# Shaping a nanobody against a bacterial DUF4258 protein

The starting design was a nanobody that sat against a bacterial DUF4258 domain-containing protein, using CDR2, CDR3 and part of its framework.

Target sequence: MVRYIYLTNYIAKIIKKLYIDLVSPIDFKSTKLNRDEAKKLISKIMTFFPGNIYFSRHSIQELRNDSLSTIDALNLLKSHDSKIHDEGELINGSFRYRLETSNILLVVAFREDGKGLTVITAWDKRKRTGEKT

Starting nanobody: QVQLVESGGGSVQAGGSLRLSCAASGSTFSSLSFGWYRQAPGKQRELVAAILSGGDTFYADFVKGRFTISRDNAKNTVYLQMNSLKPEDTAVYYCKASDPEEFFSEDAYDYWGQGTQVTVSS

Co-folded model of the target and the binder:
């Protein structure tokens, strides 16, 4: 069995601190993360829970319009060259994060348990102004 | 309607190899995207590898180059070549198919096989 020590260390550190402070379990969908925390969480999800990455129908269509696949987007999510553009922005009850490289922008939202994410929108910055949410 | 039948599972010693097969019927094979998932007792089903209809591949990090997913459109079959097997790889392995370019869609209509057992002894 692959040990989940690295992902569980990050998630457990957050959960342990909140639990010791007698707070409710963290809800990553509705809790604001800063740039570093969001990037680290994406990396842990890609490492330990890549099957919990989903794409909205809108994001799939946007990728297709730019001749990109969901695999292209997954590889961007894994890339160390990607950067979180801003701190989380609250939209419709969930925080959204913009992840970008020189070519592609993704908007993602985390699942409440921090073990998955959904790509809400995506586009190739070179081909269009793109759509922002 | 798509039907998926996994085969090639079995028992092997650590360090050994197995080749899993997923035979697909009931739709145009070349238009589908496929993935291998695994589930150990008491654990959640997890993605192992995916291959899209266009040929792009994705691997979970725990694979670390040990497994290779491939497809043979002439035989309507997807393979998972599993090398350097470890006891931690013991699980039921499932084949999944989806319509093109929707493999990772949250709204995708997925087809699942019945699974094949892989057991790796230390």
């Amino acid at each position: 069995m692959v040990r989940y020590i690295y992902l569980t260390n990050y998630i457990a550190k957050i959960i342990k601190k909140l639990y010791i402070d007698l707070v409710s379990p963290i809800d990553f969908k509705s809790t604001k993360l800063n740039r570093d925390e969001a990037k680290k969480l994406i990396s842990k999800i890609m490492t330990f829970f890549p099957g919990n990455i989903y794409f909205s129908r809108h994001s799939i269509q946007e990728l297709r319009n730019d001749s990109l696949s969901t695999i292209d987007a997954l590889n961007l999510l894994k890339s160390h060259d990607s950067k979180i553009h801003d701190e989380g922005e609250l939209i419709n009850g969930s925080f959204r994060y913009r992840l970008e490289t020189s070519n592609i922008l993704l908007v993602v939202a985390f699942r409440e348990d921090g073990k998955g994410l959904t790509v809400i929108t995506a586009w190739d910055k070179r081909k269009r102004t793109g759509e922002k949410t | 309607q798509v039907q998926l039948v996994e085969s090639g599972g079995g028992s092997v010693q650590a360090g050994g190899s197995l080749r899993l097969s997923c035979a697909a019927s009931g739709s145009t094979f070349s238009s589908l995207s496929f993935g291998w998932y695994r589930q150990a007792p008491g654990k959640q089903r997890e993605l192992v590898a995916a291959i899209l209809s266009g040929g792009d591949t994705f691997y979970a990090d725990f694979v670390k180059g040990r497994f290779t997913i491939s497809r043979d459109n002439a035989k309507n079959t997807v393979y998972l070549q599993m090398n350097s097997l470890k006891p931690e790889d013991t699980a039921v392995y499932y084949c999944k198919a989806s319509d093109p370019e929707e493999f990772f869609s949250e709204d995708a209509y997925d087809y699942w096989g019945q699974g094949t057992q892989v057991t790796v002894s230390s």

We will number residues sequentially along each chain, without an antibody numbering scheme. All structures were computed, and whether binding rose or fell was a prediction that no experiment checked.

The nanobody's Phe58 and Phe104 lay on a hydrophobic patch around the target's Ile71 and Leu74. Its CDR3 paired backbone to backbone with the target strand at Phe55, while its acidic side chains met the target's Arg57, Arg64 and Lys78. Each step modified the baseline, meaning the best design so far, and was compared with it.

## Step 1: F104L

We begin in CDR3, where Phe104 rested against the target's Phe55, Ile71 and Leu74 and made a backbone hydrogen bond with Phe55. The predicted effect of leucine was strongly negative. The variant could not be placed reliably on the target, perhaps because leucine lacks the ring's broad surface.

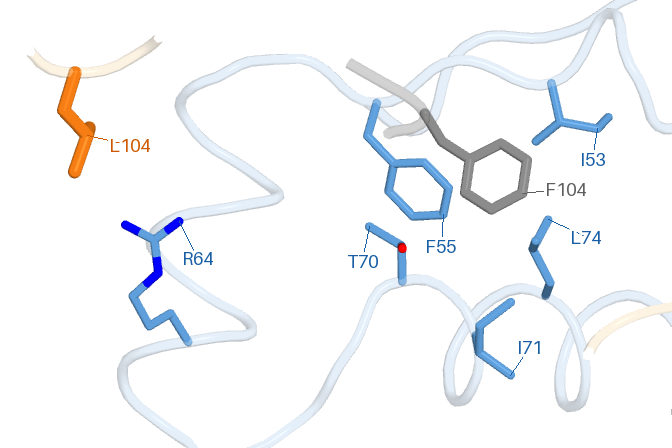
F104L overlaid on the earlier pose near Phe55, Ile71 and Leu74, with the old side chain gray, the new one orange and target residues blue. These views use one predicted model apiece and draw its polar contacts as dashes; the description keeps to bonds found in a majority of the models.

## Step 2: E102D+E106L

The nanobody's Glu102 formed a salt bridge with Arg57, while Glu106 lay against Tyr54 and bonded to the Phe55 backbone. Together, these mutations had a large negative predicted effect. No dependable binding position emerged, and we cannot say which mutation was responsible.

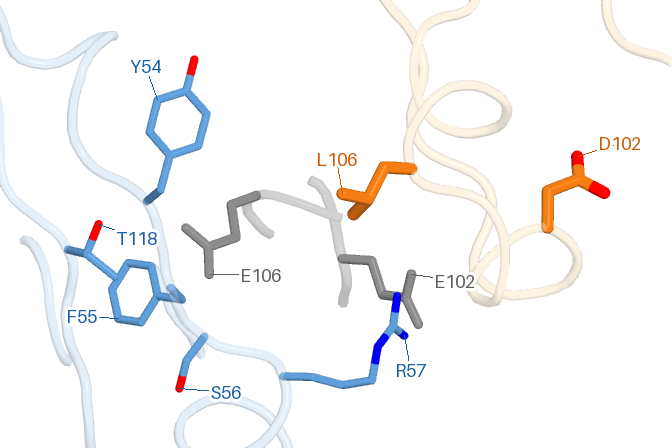
E102D+E106L overlaid on the earlier pose, beside the target's Tyr54, Phe55 and Arg57.

## Step 3: D56S

In CDR2, Asp56 hydrogen-bonded to the target's Ser69 and touched Ile71, but also sat near the like-charged Asp72. The predicted effect was neutral. Serine kept only the Ile71 contact, so relief from repulsion may have offset the lost bond.

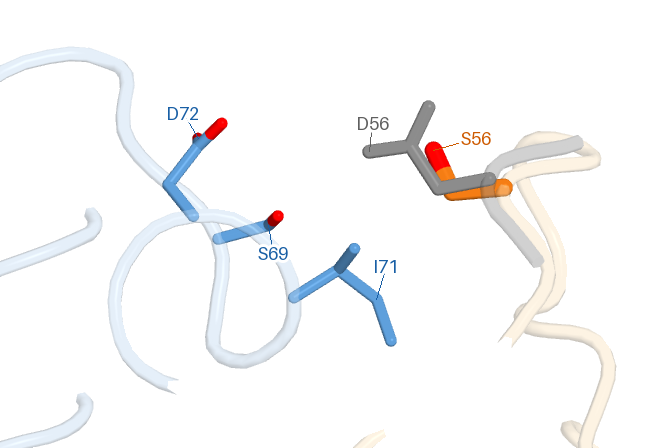
D56S beside the target's Ser69, Ile71 and Asp72.

## Step 4: E102R

What about reversing the charge of Glu102, the partner of the target's Arg57? The prediction hardly moved. Although the new arginine sat near another positive charge, the change was tolerated, suggesting that this salt bridge contributed little.

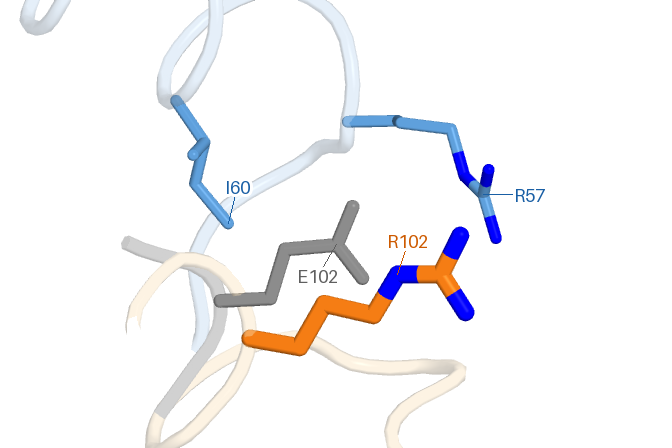
E102R with the target's Arg57 and Ile60.

## Step 5: F58W

The nanobody's Phe58 reached across Met46, Pro50, Ile71, Leu74 and Lys78. Enlarging it to tryptophan had a negative predicted effect. The contacts with Met46 and Lys78 disappeared, so the bigger ring probably fitted this surface less well.

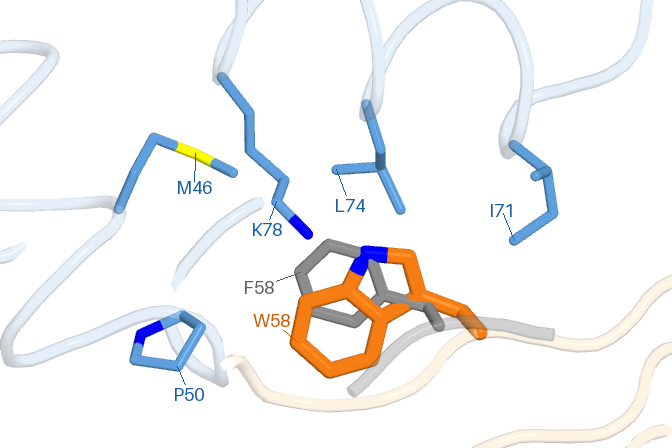
F58W among the target's Met46, Pro50, Ile71, Leu74 and Lys78.

## Step 6: F104H

We return to Phe104, still seated against the target's Phe55, Ile71 and Leu74. With histidine, the predicted effect was sharply negative, and the model again found no convincing placement. Taken with leucine, this suggested that the site needed both a ring and a hydrophobic surface.

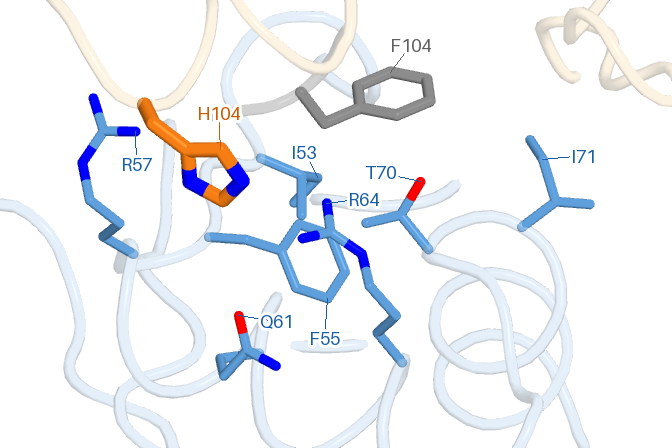
F104H overlaid on the earlier pose, near the target's Phe55, Thr70 and Ile71.

## Step 7: P100K

Pro100, in CDR3, had no consistent contact with the target. The predicted effect of lysine was positive, and P100K entered the baseline. Lysine made no lasting contact either, leaving the gain unexplained by the interface. Removing proline might have let the loop settle differently.

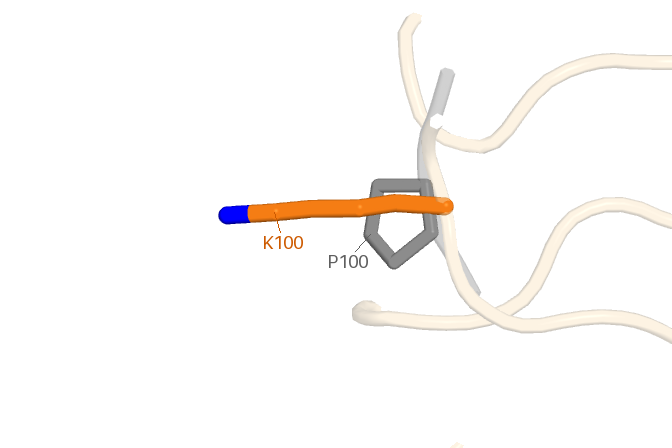
P100K, with no target residue near enough to draw.

## Step 8: L52S

Leu52, in CDR2, leaned on the target's Ile71. Shrinking it to serine gave a positive predicted effect, and this mutation was carried forward too.

Serine only grazed Ser69 and Ile71, but its surroundings shifted. Hydrogen bonds formed from the nanobody's Thr57 backbone to Asn75, its Phe103 backbone to Thr70, and its Asp61 to Thr47. Meanwhile, Asp56 lost its bond to Ser69, and Phe58 left Ile71. The smaller residue probably allowed the loops to seat more favorably.

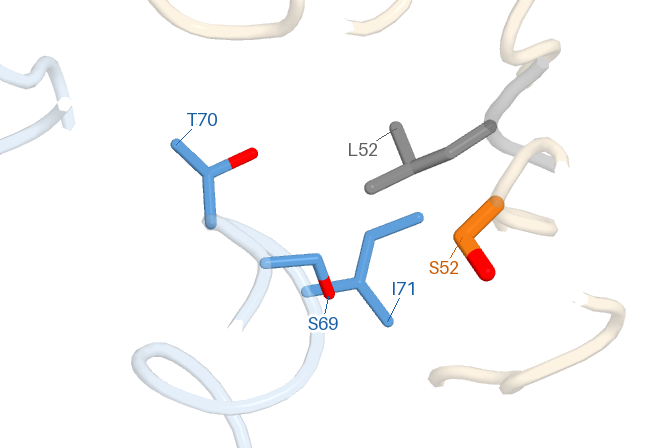
L52S beside the target's Ser69, Thr70 and Ile71.

## Step 9: A108G

The nanobody's Ala108 had no regular partner on the target. Glycine was neutral in predicted effect and was not kept. It also stayed clear of the target, and a new contact between the nanobody's Glu106 and Phe55 brought no evident benefit.

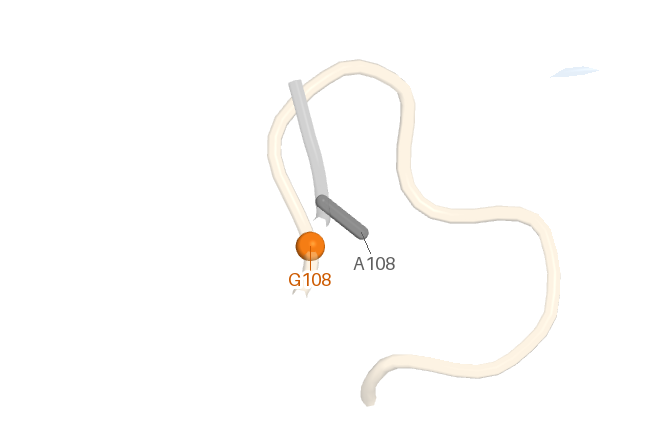
A108G, with no target residue within drawing range.

## Step 10: E102R+F103W

By now Glu102 only brushed the target's Arg57, while Phe103 lay on Ile71 and bonded to Thr70 through its backbone. For this pair, the predicted effect was strongly negative.

Arginine skimmed Ile60, and tryptophan rested on Thr70 without the hydrogen bond or the Ile71 contact. The nanobody's Phe104 also lost touch with Thr70, as did Glu106 with Ser56. Tryptophan was the likelier cause, although E102R had been neutral only on an earlier baseline.

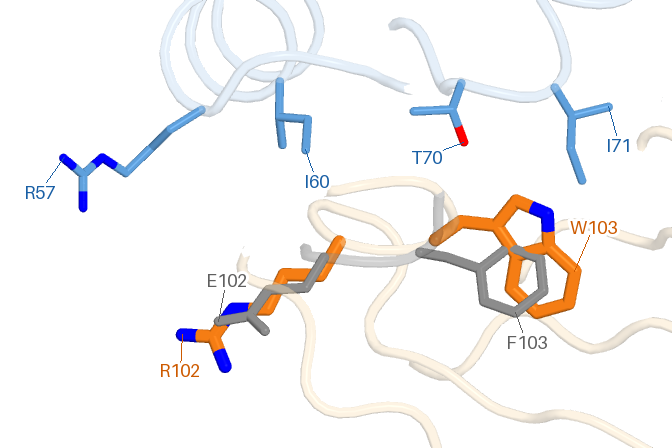
E102R+F103W near the target's Arg57, Ile60, Thr70 and Ile71.

## Step 11: A50L

Ala50, in CDR2, sat against the target's Ile71. Leucine produced a large negative predicted effect. It made only glancing contact with Ile71 and Leu74, while the nanobody's Phe103 came off Ile71 and its Glu106 lost both Ser56 and the backbone bond to Phe55. The extra bulk probably pushed the surfaces apart.

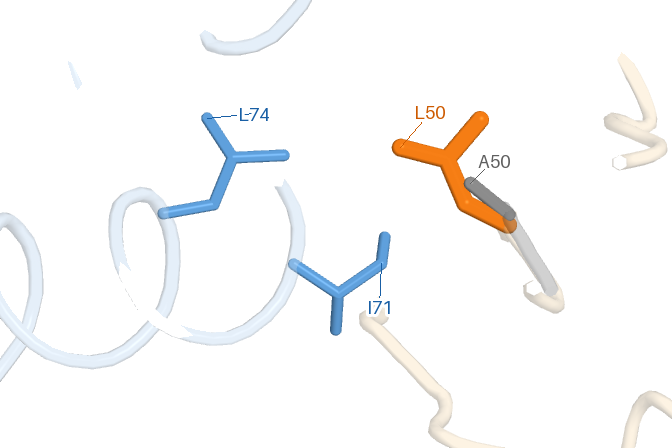
A50L next to the target's Ile71 and Leu74.

## Step 12: S33A+D56S

Ser33, in CDR1, had no stable target contact, and Asp56 still faced the target's Asp72. The combined predicted effect was positive, so both mutations joined the baseline.

Alanine lightly touched Ile71, and the new serine hydrogen-bonded to Asp72, plausibly turning repulsion into attraction. But remember that D56S alone was neutral on the starting design. The gain could have depended on S33A or on the intervening mutations.

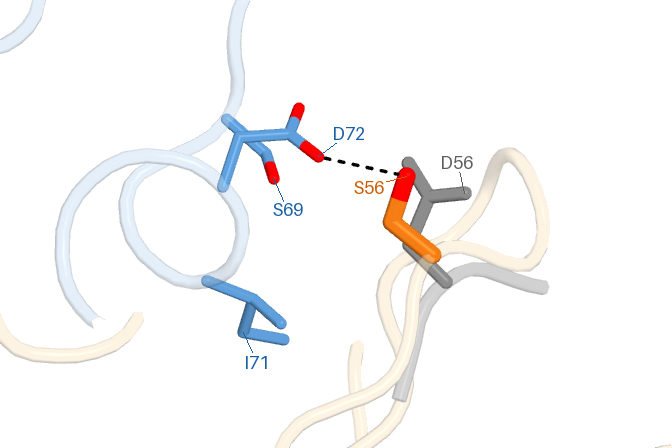
D56S, one mutation of the pair, beside the target's Ser69, Ile71 and Asp72.

## Step 13: F58L+D107Q

The nanobody's Phe58 now covered Met46, Pro50, Leu74 and Lys78, and its Asp107 formed a salt bridge with Arg57. Here the predicted effect was heavily negative.

Leucine reached only Leu74 and Lys78, glutamine offered Arg57 just a hydrogen bond, and the nanobody's Asp61 lost its links to Thr47 and Lys78. Reduced packing and weaker charge pairing could both have contributed.

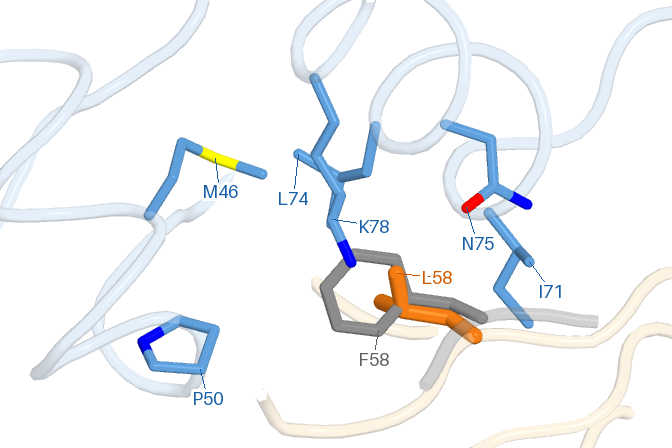
F58L, one mutation of the pair, with the target's Met46, Pro50, Leu74 and Lys78.

## Step 14: F103K

Phe103 still lay on the target's Ile71, with its backbone bonded to Thr70. The predicted effect of lysine was negative by a wide margin. Lysine found no consistent partner, Phe104 lost its hold on Phe55, and Ala50 left Ile71, although the nanobody's Ser56 gained contact there. Without the ring, CDR3 apparently lost its seating.

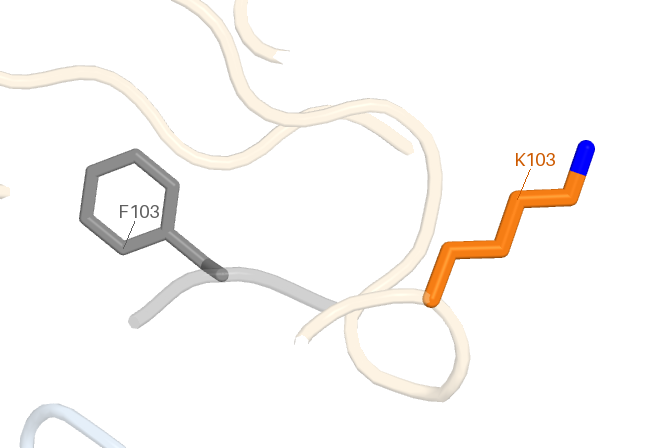
F103K, with the old binder overlaid on the new pose and no target residue near enough to draw.

## Step 15: F103V

Next, valine took the place of that same ring beside Thr70 and Ile71. Again the predicted effect was strongly negative. Valine scarcely reached Thr70, and new contacts from the nanobody's Glu102 to Ser69 and Thr70 did not compensate. Every replacement at position 103 had lost both Ile71 and the backbone bond, suggesting that phenylalanine's shape mattered.

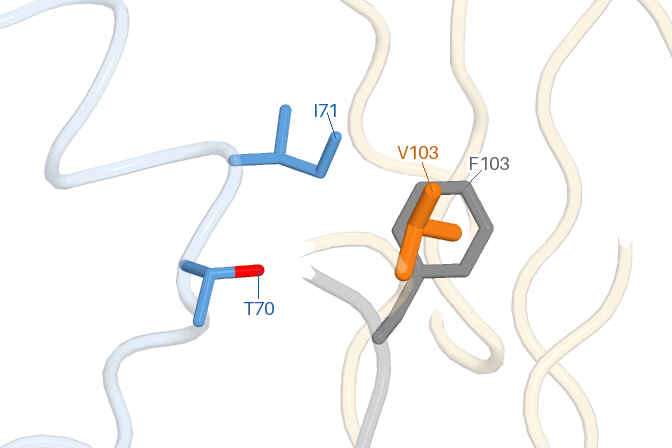
F103V beside the target's Thr70 and Ile71.

## Step 16: E101K

The nanobody's Glu101 lay along Arg64 and formed a salt bridge with it. Reversing this charge had a negative predicted effect. Lysine merely brushed Ile60, and the missing salt bridge was the likely cost.

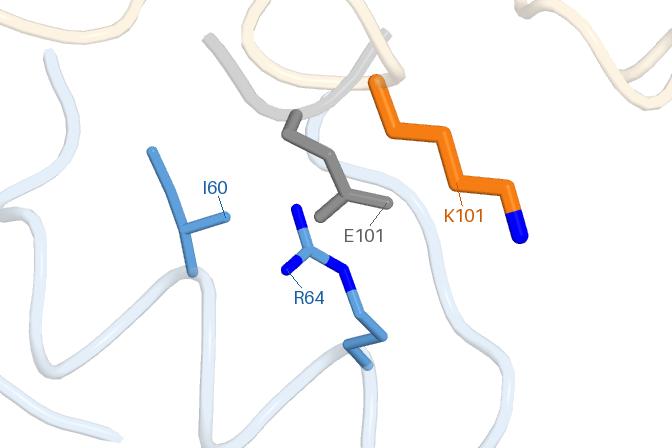
E101K with the target's Ile60 and Arg64.

## The design with S33A+L52S+D56S+P100K

The best design was the baseline reached at step 12. Its predicted effect relative to the start was strongly positive, and its interface was modelled with confidence.

Final nanobody: QVQLVESGGGSVQAGGSLRLSCAASGSTFSSLAFGWYRQAPGKQRELVAAISSGGSTFYADFVKGRFTISRDNAKNTVYLQMNSLKPEDTAVYYCKASDKEEFFSEDAYDYWGQGTQVTVSS

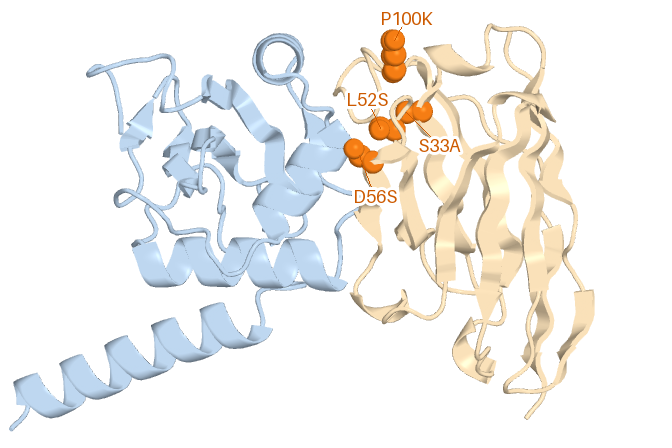
The final complex, with the target pale blue, the nanobody pale orange and side chains that differ from the start as orange spheres.

## What this target wanted

So what should we take away? The predictions favored phenylalanine at nanobody positions 58, 103 and 104, covering the target's Ile71 and Leu74 and extending to Met46, Pro50 and Phe55. Every variant that replaced one of these rings did worse, whether the substitute was larger, smaller or more polar.

Close to Ile71, they favored small residues: alanine at 50, where leucine was costly, and serine at 52. Serine at 56 suited the target's Asp72, though its gain appeared only alongside alanine at 33. Lysine at 100 helped without a lasting contact.

Around that core, the favored design kept Glu101 facing Arg64, Asp107 facing Arg57 and Asp61 facing Lys78, although only Glu101 was tested alone. Glu102 seemed less important. The things to avoid, in these models, were reshaping the phenylalanines, crowding Ile71, putting a positive charge opposite Arg64, and disturbing the backbone pairing of nanobody residues 104 and 106 with the target's Phe55.